The target is an anti-anti-sigma factor from Actinomycetospora: MDVHPRAVRIRMYGDLDAGAAPRLHRVLTDTIAQVVEGPRTSVVRMTIDLEAVDLLAAAGMTVLLRARGVAESHGLDWVVCVNPRGRRALTMAGLDGALLLRR

The starting design is an 85-residue minibinder: MSEDELFKLTLEIEADNGDRLVVVIRNTADGGDRVSATYYPADEDAEPEPLPAPEGRRMNLDDLKDILREFMERARERAAAKAAQ

Computed backbone of the complex, before any changes:
Amino acid sequence: MDVHPRAVRIRMYGDLDAGAAPRLHRVLTDTIAQVVEGPRTSVVRMTIDLEAVDLLAAAGMTVLLRARGVAESHGLDWVVCVNPRGRRALTMAGLDGALLLRR
Amino acid sequence: MSEDELFKLTLEIEADNGDRLVVVIRNTADGGDRVSATYYPADEDAEPEPLPAPEGRRMNLDDLKDILREFMERARERAAAKAAQ
């Protein structure tokens, strides 16, 4: 039986707008780095839970796309969960396919 | 003036064994990001543990990698200990 974590979930609170975007980018990038740089790299999935986020602005969407690219380059599954408002925002931006579909 | 908050972002990072790290990032008018981190072990009886910055100084974003490494190491150790029971 594998004794290492296989998944990490990041739940966020607050608005994901232009102010938050650089900090979000830093947190996601650092988390991916620590997930893949462990002594035994067993994590295979990162779930980004945005169900508590009411405002998902374009700057936040851009950061999520960039972080997805980084995670996928390391072979991690990337899953994003949003509330109905977040889904509408992604759909209006044309990004629901890019961010909400699994690999 | 000096304590005006410009934004607040809270992240809850959870390993699949239920251990959580709660990170709060604030930006205030006095400059710079301020970070706090609290470790929540999955056990109901365990108390949350604030994680200090090195040498007692205020934590900032530059400390984040070390904090995340410690969290991941703790989660791996606790998973290993639980599996051995």
């Amino acid at each position: 039986m594998d004794v290492h974590p296989r998944a990490v979930r990041i739940r966020m609170y607050g608005d994901l707008d232009a102010g938050a975007a650089p900090r979000l980018h830093r947190v996601l990038t650092d988390t991916i780095a620590q997930v893949v740089e462990g002594p035994r790299t067993s994590v295979v999935r990162m779930t980004i839970d945005l169900e508590a986020v009411d405002l998902l602005a374009a700057a936040g969407m851009t950061v999520l796309l960039r972080a997805r690219g980084v995670a996928e380059s390391h072979g991690l599954d990337w899953v994003v969960c949003v509330n109905p408002r977040g889904r509408r925002a992604l759909t209006m931006a044309g990004l629901d396919g890019a961010l909400l579909l699994r690999r | 003036m000096s304590e005006d908050e410009l934004f607040k972002l809270t992240l809850e990072i959870e390993a699949d064994n239920g251990d959580r790290l709660v990170v709060v990032i604030r930006n205030t008018a006095d400059g710079g990001d301020r970070v706090s981190a609290t470790y929540y072990p999955a056990d109901e009886d365990a108390e949350p543990e604030p994680l200090p910055a090195p040498e007692g100084r205020r934590m900032n974003l530059d400390d984040l990698k070390d904090i995340l490494r410690e969290f991941m190491e703790r989660a791996r150790e606790r998973a290993a200990a639980k599996a051995a029971q």

The site combines the target's strand from Ala7 to Tyr13 with the neighbouring helical face from Ala20 to Val35. The binder's first strand pairs with that target strand through backbone hydrogen bonds, while the binder's helix lies against the target's Arg26, Asp30 and Gln34. Nothing here comes from a measurement; every structure and outcome is predicted. Each step makes replacements in the incumbent, the best design so far, and is judged against it.

Q: Does putting aspartate in place of Asn27 and alanine in place of Arg69 impair binding to the target?

A: No; predicted binding is left intact. On the binder's second strand, Asn27 only grazes the target's Arg23, whereas aspartate forms a salt bridge with it. On the helix, alanine gives up most of Arg69's packing against the target's Gln34. The gain and loss may cancel, or both may matter little.

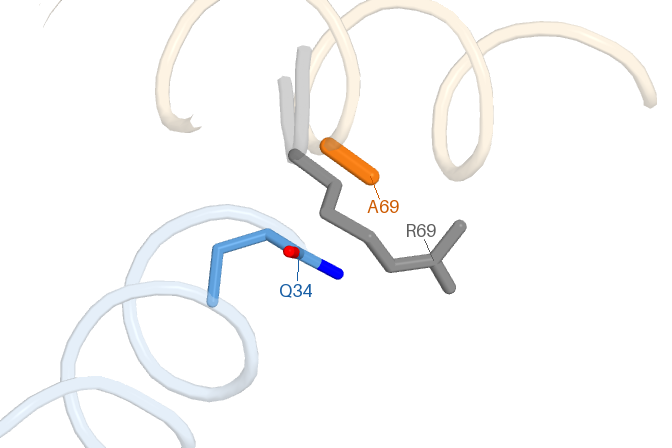
Alanine in place of Arg69 near the target's Gln34, with the old side chain gray, the new one orange and target residues blue. These views use one predicted model apiece and draw its polar contacts as dashes; the text counts only contacts that most of the models share.

Q: Compared with the incumbent, does a version with arginine in place of both Phe7 and Lys8 bind better?

A: No, predicted binding is on a par. Both positions lie on the binder's first strand. Phe7 rests against the target's Gly19 and Arg23; arginine keeps the Gly19 contact and trades packing on Arg23 for a salt bridge with the target's Asp17, apparently an even exchange. Position 8 only brushes the target with either side chain.

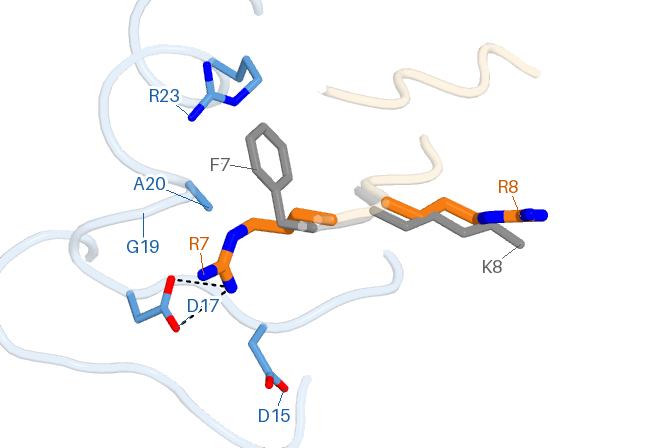
Arginine in place of Phe7 and Lys8, with the target's Asp17, Gly19 and Arg23.

Q: How do glutamate in place of Lys8 and methionine in place of Arg76 rate as a modification?

A: Harmful, most likely: predicted binding falls. On the binder's helix, Arg76 lies against the target's Pro5, while methionine settles against His4, Pro39 and Arg40 instead. Glutamate at position 8 remains at the fringe of the interface. Together they make an already acidic binder more negative, but the contacts do not explain the decline or show which replacement causes it. The incumbent stays.

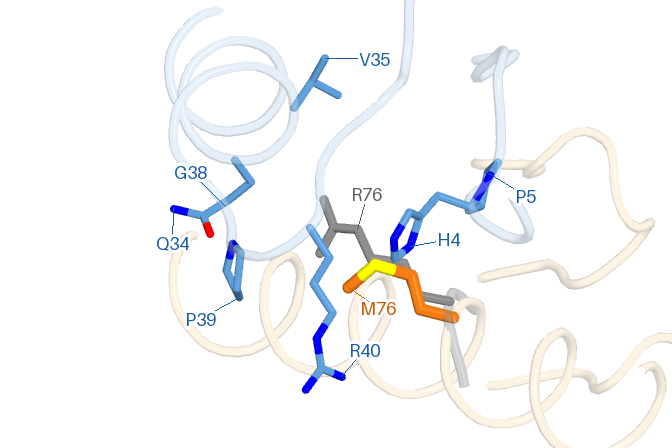
Methionine in place of Arg76, with the target's His4, Pro5, Pro39 and Arg40.

Q: Does leucine in place of both Arg69 and Met72 impair binding?

A: No; the model leaves binding about where it was. Leu69 lies against the target's Gln34 as the arginine does, so that contact needs no charge. One turn along the binder's helix, Met72 reaches the target's Val8, whereas the shorter, branched leucine meets Gln34 and Val35. One patch of packing seems to stand in for another.

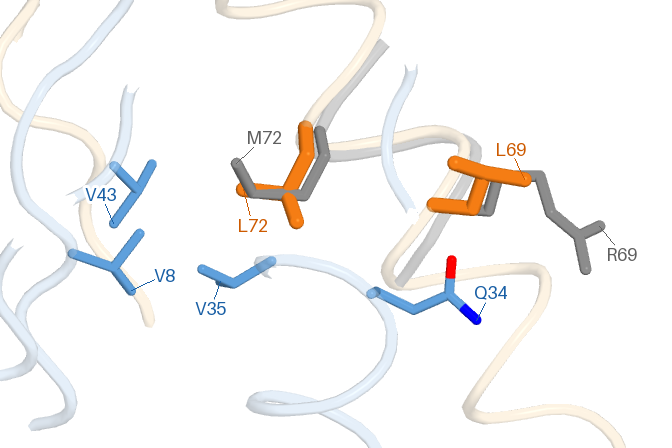
Leucine in place of Met72 and Arg69, with the target's Val8, Gln34 and Val35.

Q: With proline in place of Thr10 and glutamate in place of Asp33, does binding improve over the incumbent?

A: No, computed binding is much the same, although the binder shifts. Thr10 pairs its backbone with the target's Tyr13. Proline, which has no backbone NH to donate, pairs with Arg11 instead, and the binder's Lys8 takes over at Tyr13. The strand thus slips by two residues, pulling the binder's Leu11 off the target's Met12 and Val27. In a binder loop, Glu33 preserves the aspartate's salt bridge to the target's Arg23.

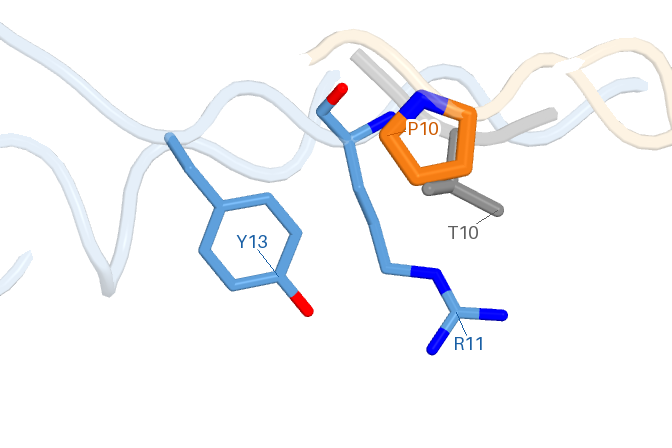
Proline in place of Thr10, with the target's Arg11 and Tyr13 and the old binder laid onto the new pose.

Q: How would you rate tyrosine in place of Phe7 together with phenylalanine in place of Leu11?

A: Neutral, most likely, according to the prediction. Tyrosine adds a hydrogen bond to the target's Arg23 but leaves Gly19. The binder's Leu11 sits among the target's Ile10, Met12 and Val27, a hydrophobic patch between strand and helix; phenylalanine keeps Met12 and Val27 and exchanges Ile10 for Leu24. The patch appears to accept a ring without rewarding it.

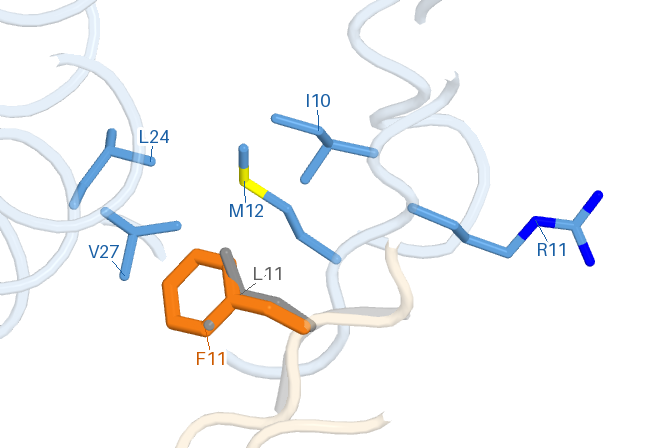
Phenylalanine in place of Leu11, with the target's Ile10, Met12, Leu24 and Val27.

Q: Is binding impaired by arginine in place of Phe7 and serine in place of Asn27?

A: No; it is expected to hold steady. Arg7 again forms a salt bridge with the target's Asp17, but it also sits close to the like charge of the target's Arg23, which may offset the attraction. Ser27 hydrogen-bonds to Arg23, which the asparagine scarcely reaches. As with aspartate there, an added polar contact comes with no net gain.

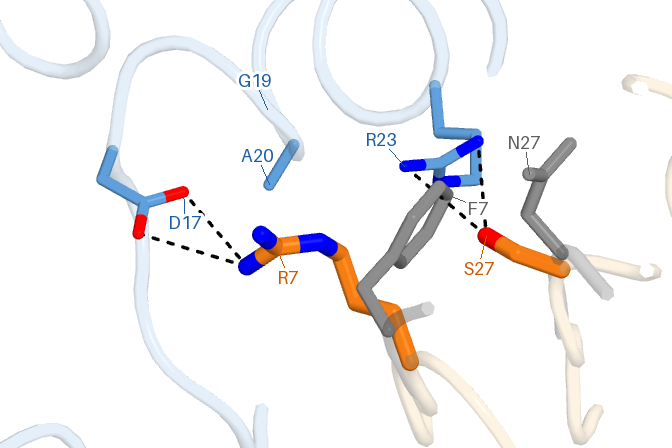
Arginine in place of Phe7 and serine in place of Asn27, with the target's Asp17, Gly19 and Arg23.

Q: Does the version with serine in place of Asp16 and histidine in place of Tyr40 bind better than the incumbent?

A: No, the two are predicted to be level. Asp16, in the loop after the binder's first strand, touches the target's Pro5 and hydrogen-bonds to the backbone of Arg6 and Ala7. Serine retains only the backbone pairing with Ala7, which suggests the aspartate's other contacts are dispensable. Position 40, on the binder's third strand, makes no lasting target contact either way.

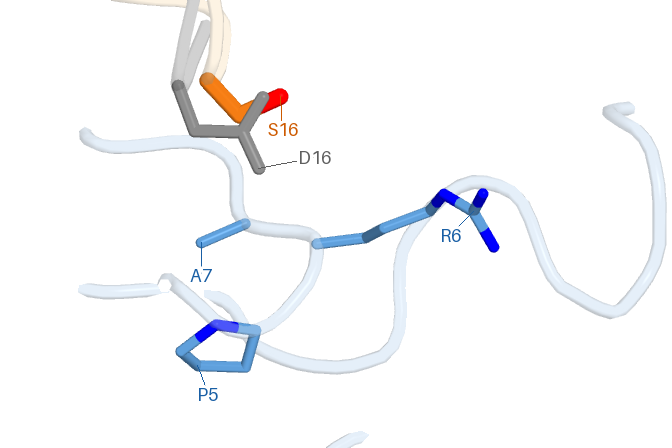
Serine in place of Asp16, with the target's Pro5, Arg6 and Ala7.

Q: What rating goes to arginine in place of Glu14 and leucine in place of Ala80?

A: Neutral, most likely, in the model. The binder's position 14 pairs with the target's Arg9 through the backbone, which probably explains why reversing its charge is tolerated. Late in the binder's helix, leucine packs against the target's Val3, which alanine hardly reaches, but this peripheral contact brings no evident benefit.

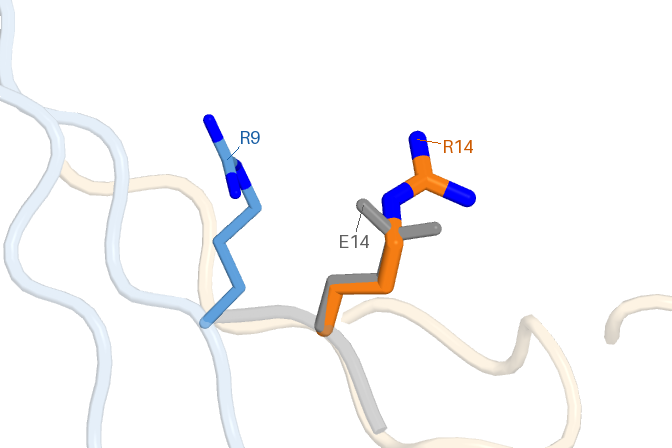
Arginine in place of Glu14, with the target's Arg9.

Q: Does putting aspartate in place of Glu12 and serine in place of Asp16 impair binding?

A: No, it improves predicted binding, and this design becomes the incumbent. On the binder's first strand, Asp12 keeps the glutamate's backbone pairing with the target's Arg11 and now also packs against that residue. Ser16 keeps the Ala7 pairing and the Pro5 contact, while the binder's Leu61 loses a hydrogen bond to the target's Arg26. The shorter acid may fit more snugly beside Arg11. Since Ser16 brings no gain alongside His40, it is tempting to credit Asp12, but neither replacement is tested alone.

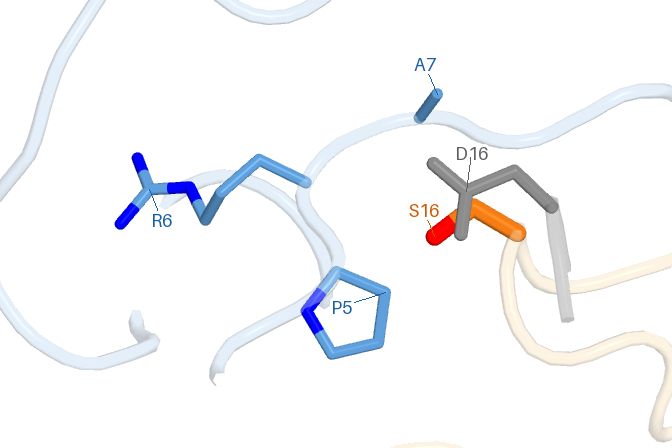
Serine in place of Asp16, with the target's Pro5, Arg6 and Ala7.

Q: Compared with the incumbent, do methionine in place of Phe7 and proline in place of Lys65 improve binding?

A: Yes, predicted binding improves, and both are carried forward in a new incumbent. Methionine stays against the target's Arg23 and contacts Ala20 instead of Gly19, while the binder's Leu9 gains packing on Arg23 and its Leu61 loses it. A flexible, uncharged chain may follow the start of the target's helix better than a ring does. In the binder's helix, Pro65 touches the target's Asp30 just as the lysine does, so any benefit there might come from backbone shape. The credit belongs to the pair.

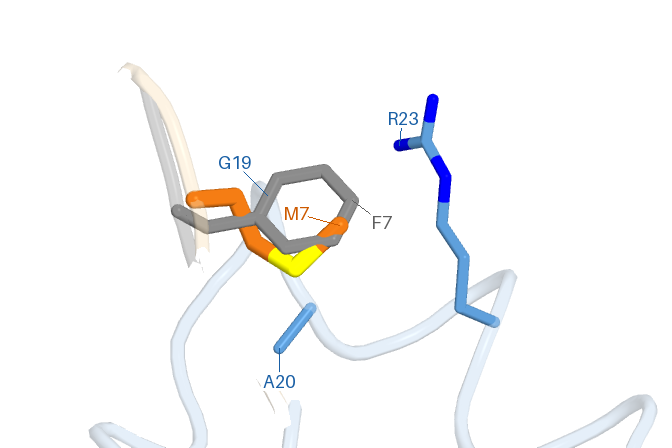
Methionine in place of Phe7, with the target's Gly19, Ala20 and Arg23.

Q: How do phenylalanine in place of Asn27 and glutamate in place of Gly31 rate?

A: Neutral, most likely, as computed. Phe27 rests on the target's Arg23, which the asparagine only skims, and loop position 31 has no stable target contact before or after. The pose shifts, with the binder's Lys8 pairing with the target's Tyr13 instead of Thr10. The slipped strand can therefore appear even when the strand itself is unchanged.

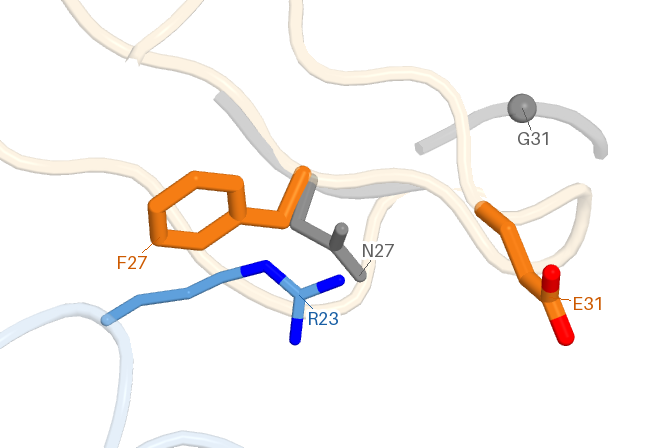
Phenylalanine in place of Asn27 and glutamate in place of Gly31, with the target's Arg23 and the old binder laid onto the new pose.

Q: Does putting glutamate in place of Asp12 and phenylalanine in place of Asn27 impair binding?

A: No; modelled binding is preserved. Phe27 again lies on the target's Arg23 and the strand again slips, so Glu12 pairs with the target's Arg9 instead of Arg11. Restoring glutamate has no clear cost in this pose, which cautions against treating Asp12 as essential.

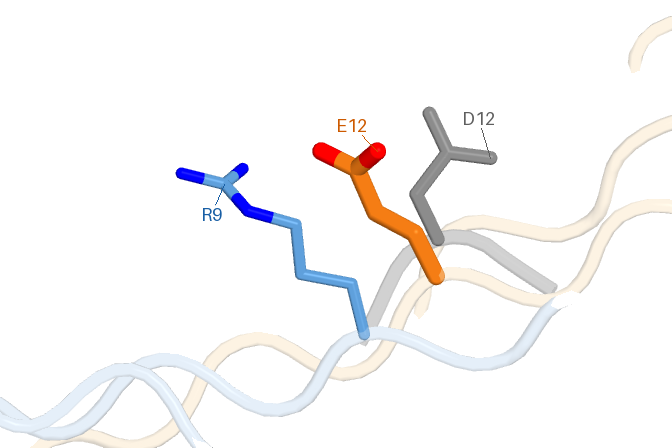
Glutamate in place of Asp12, with the target's Arg9 and the old binder laid onto the new pose.

Q: With phenylalanine in place of Asp33 and glycine in place of Leu64, is binding better than the incumbent's?

A: No, predicted binding declines, and the incumbent stays. Phe33 still packs against the target's Arg23 but cannot form the salt bridge. Gly64 loses the leucine's light touch on the target's Val27, and the strand slips, taking the binder's Leu11 off the target's Met12. Glycine tends to weaken helices and removes hydrophobic bulk, so the damage could lie within the binder, though the two replacements cannot be separated.

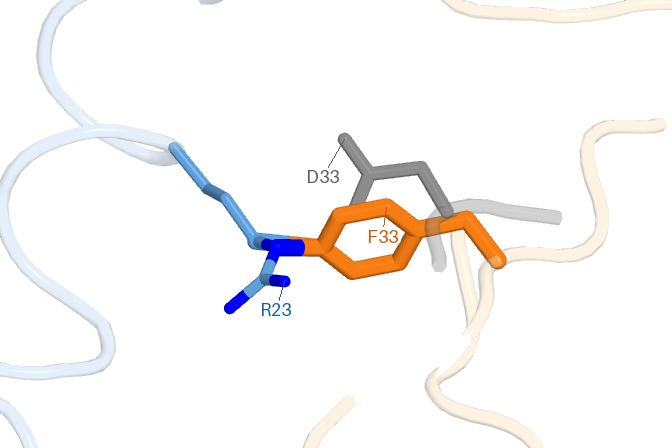
Phenylalanine in place of Asp33, with the target's Arg23 and the old binder laid onto the new pose.

Q: How would you rate glutamate in place of Asp12 with lysine in place of Asp33?

A: Neutral, most likely, for predicted binding. In the slipped pose, Glu12 once more leaves the target's Arg11 for Arg9. Lys33 replaces the salt bridge to the target's Arg23 with a nearby like charge, yet the design holds up. Losing that bridge is therefore unlikely, on its own, to explain the decline with Phe33 and Gly64.

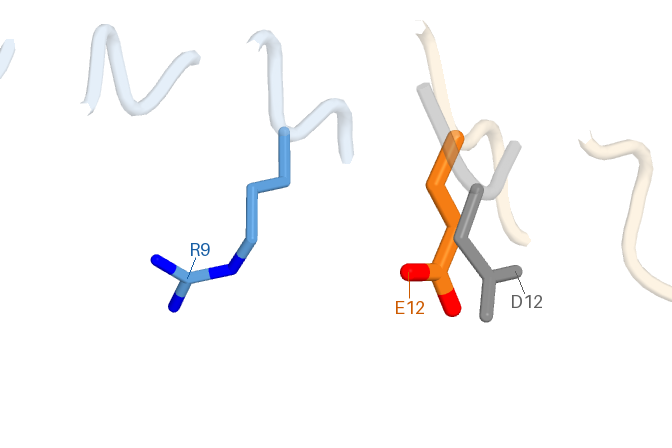
Glutamate in place of Asp12, with the target's Arg9 and the old binder laid onto the new pose.

Q: Does glutamine in place of both Leu11 and Leu68 impair binding?

A: No; predicted binding is about unchanged. As the strand slips, Gln11 keeps the target's Ile10 but leaves Met12 and Val27, and hydrogen-bonds to Thr31. On the binder's helix, Gln68 moves from the target's Asp30 to Gln34 and also bonds to Thr31. These polar contacts, with the binder's Met7 now against the target's Met12, may make up for the lost hydrophobic packing.

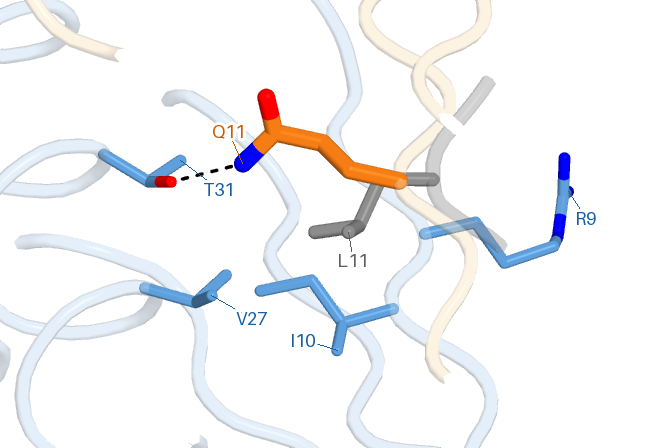
Glutamine in place of Leu11, with the target's Ile10, Val27 and Thr31 and the old binder laid onto the new pose.

The best design overall carries Met7, Asp12, Ser16 and Pro65. It is predicted to bind far better than the start, with a confidently modelled interface. Its sequence is: MSEDELMKLTLDIEASNGDRLVVVIRNTADGGDRVSATYYPADEDAEPEPLPAPEGRRMNLDDLPDILREFMERARERAAAKAAQ

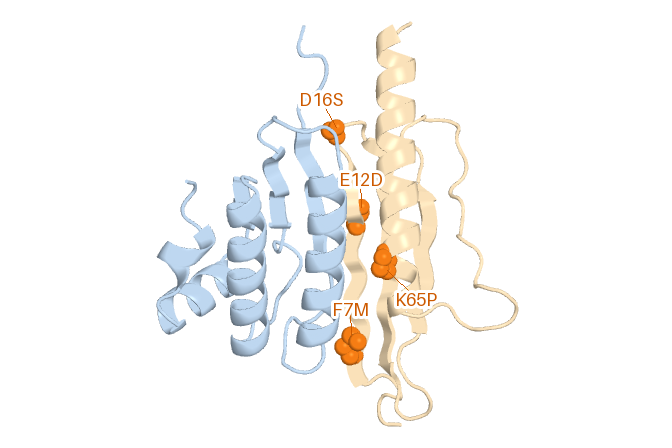
The final complex, with the target pale blue, the binder pale orange and the side chains that differ from the start as orange spheres.

Above all, the predictions favor a binder strand that pairs with the target's edge. Binder positions 10, 12, 14 and 16 bond through the backbone to the target's Tyr13, Arg11, Arg9 and Ala7. Side chains there have some freedom, with short Asp12 and Ser16 favored as a pair. Between strand and helix, the best design uses hydrophobic side chains: Met7 on the target's Ala20 and Arg23, Leu9 on Arg23 and Leu24, Leu11 on Ile10, Met12 and Val27, and Ile13 on Ile10.

Along the target's helix, the favored arrangement sets the binder's Asp33 and Asp62 against Arg23 and Arg26, Pro65 and Leu68 against Asp30, and Arg69 against Gln34. Pro65 earns its place together with Met7, while positions 33 and 69 tolerate quite different side chains. Extra salt bridges, larger rings and a slipped strand bring no predicted gain in the combinations tried. The combinations to avoid are glutamate at 8 with methionine at 76, and phenylalanine at 33 with glycine at 64.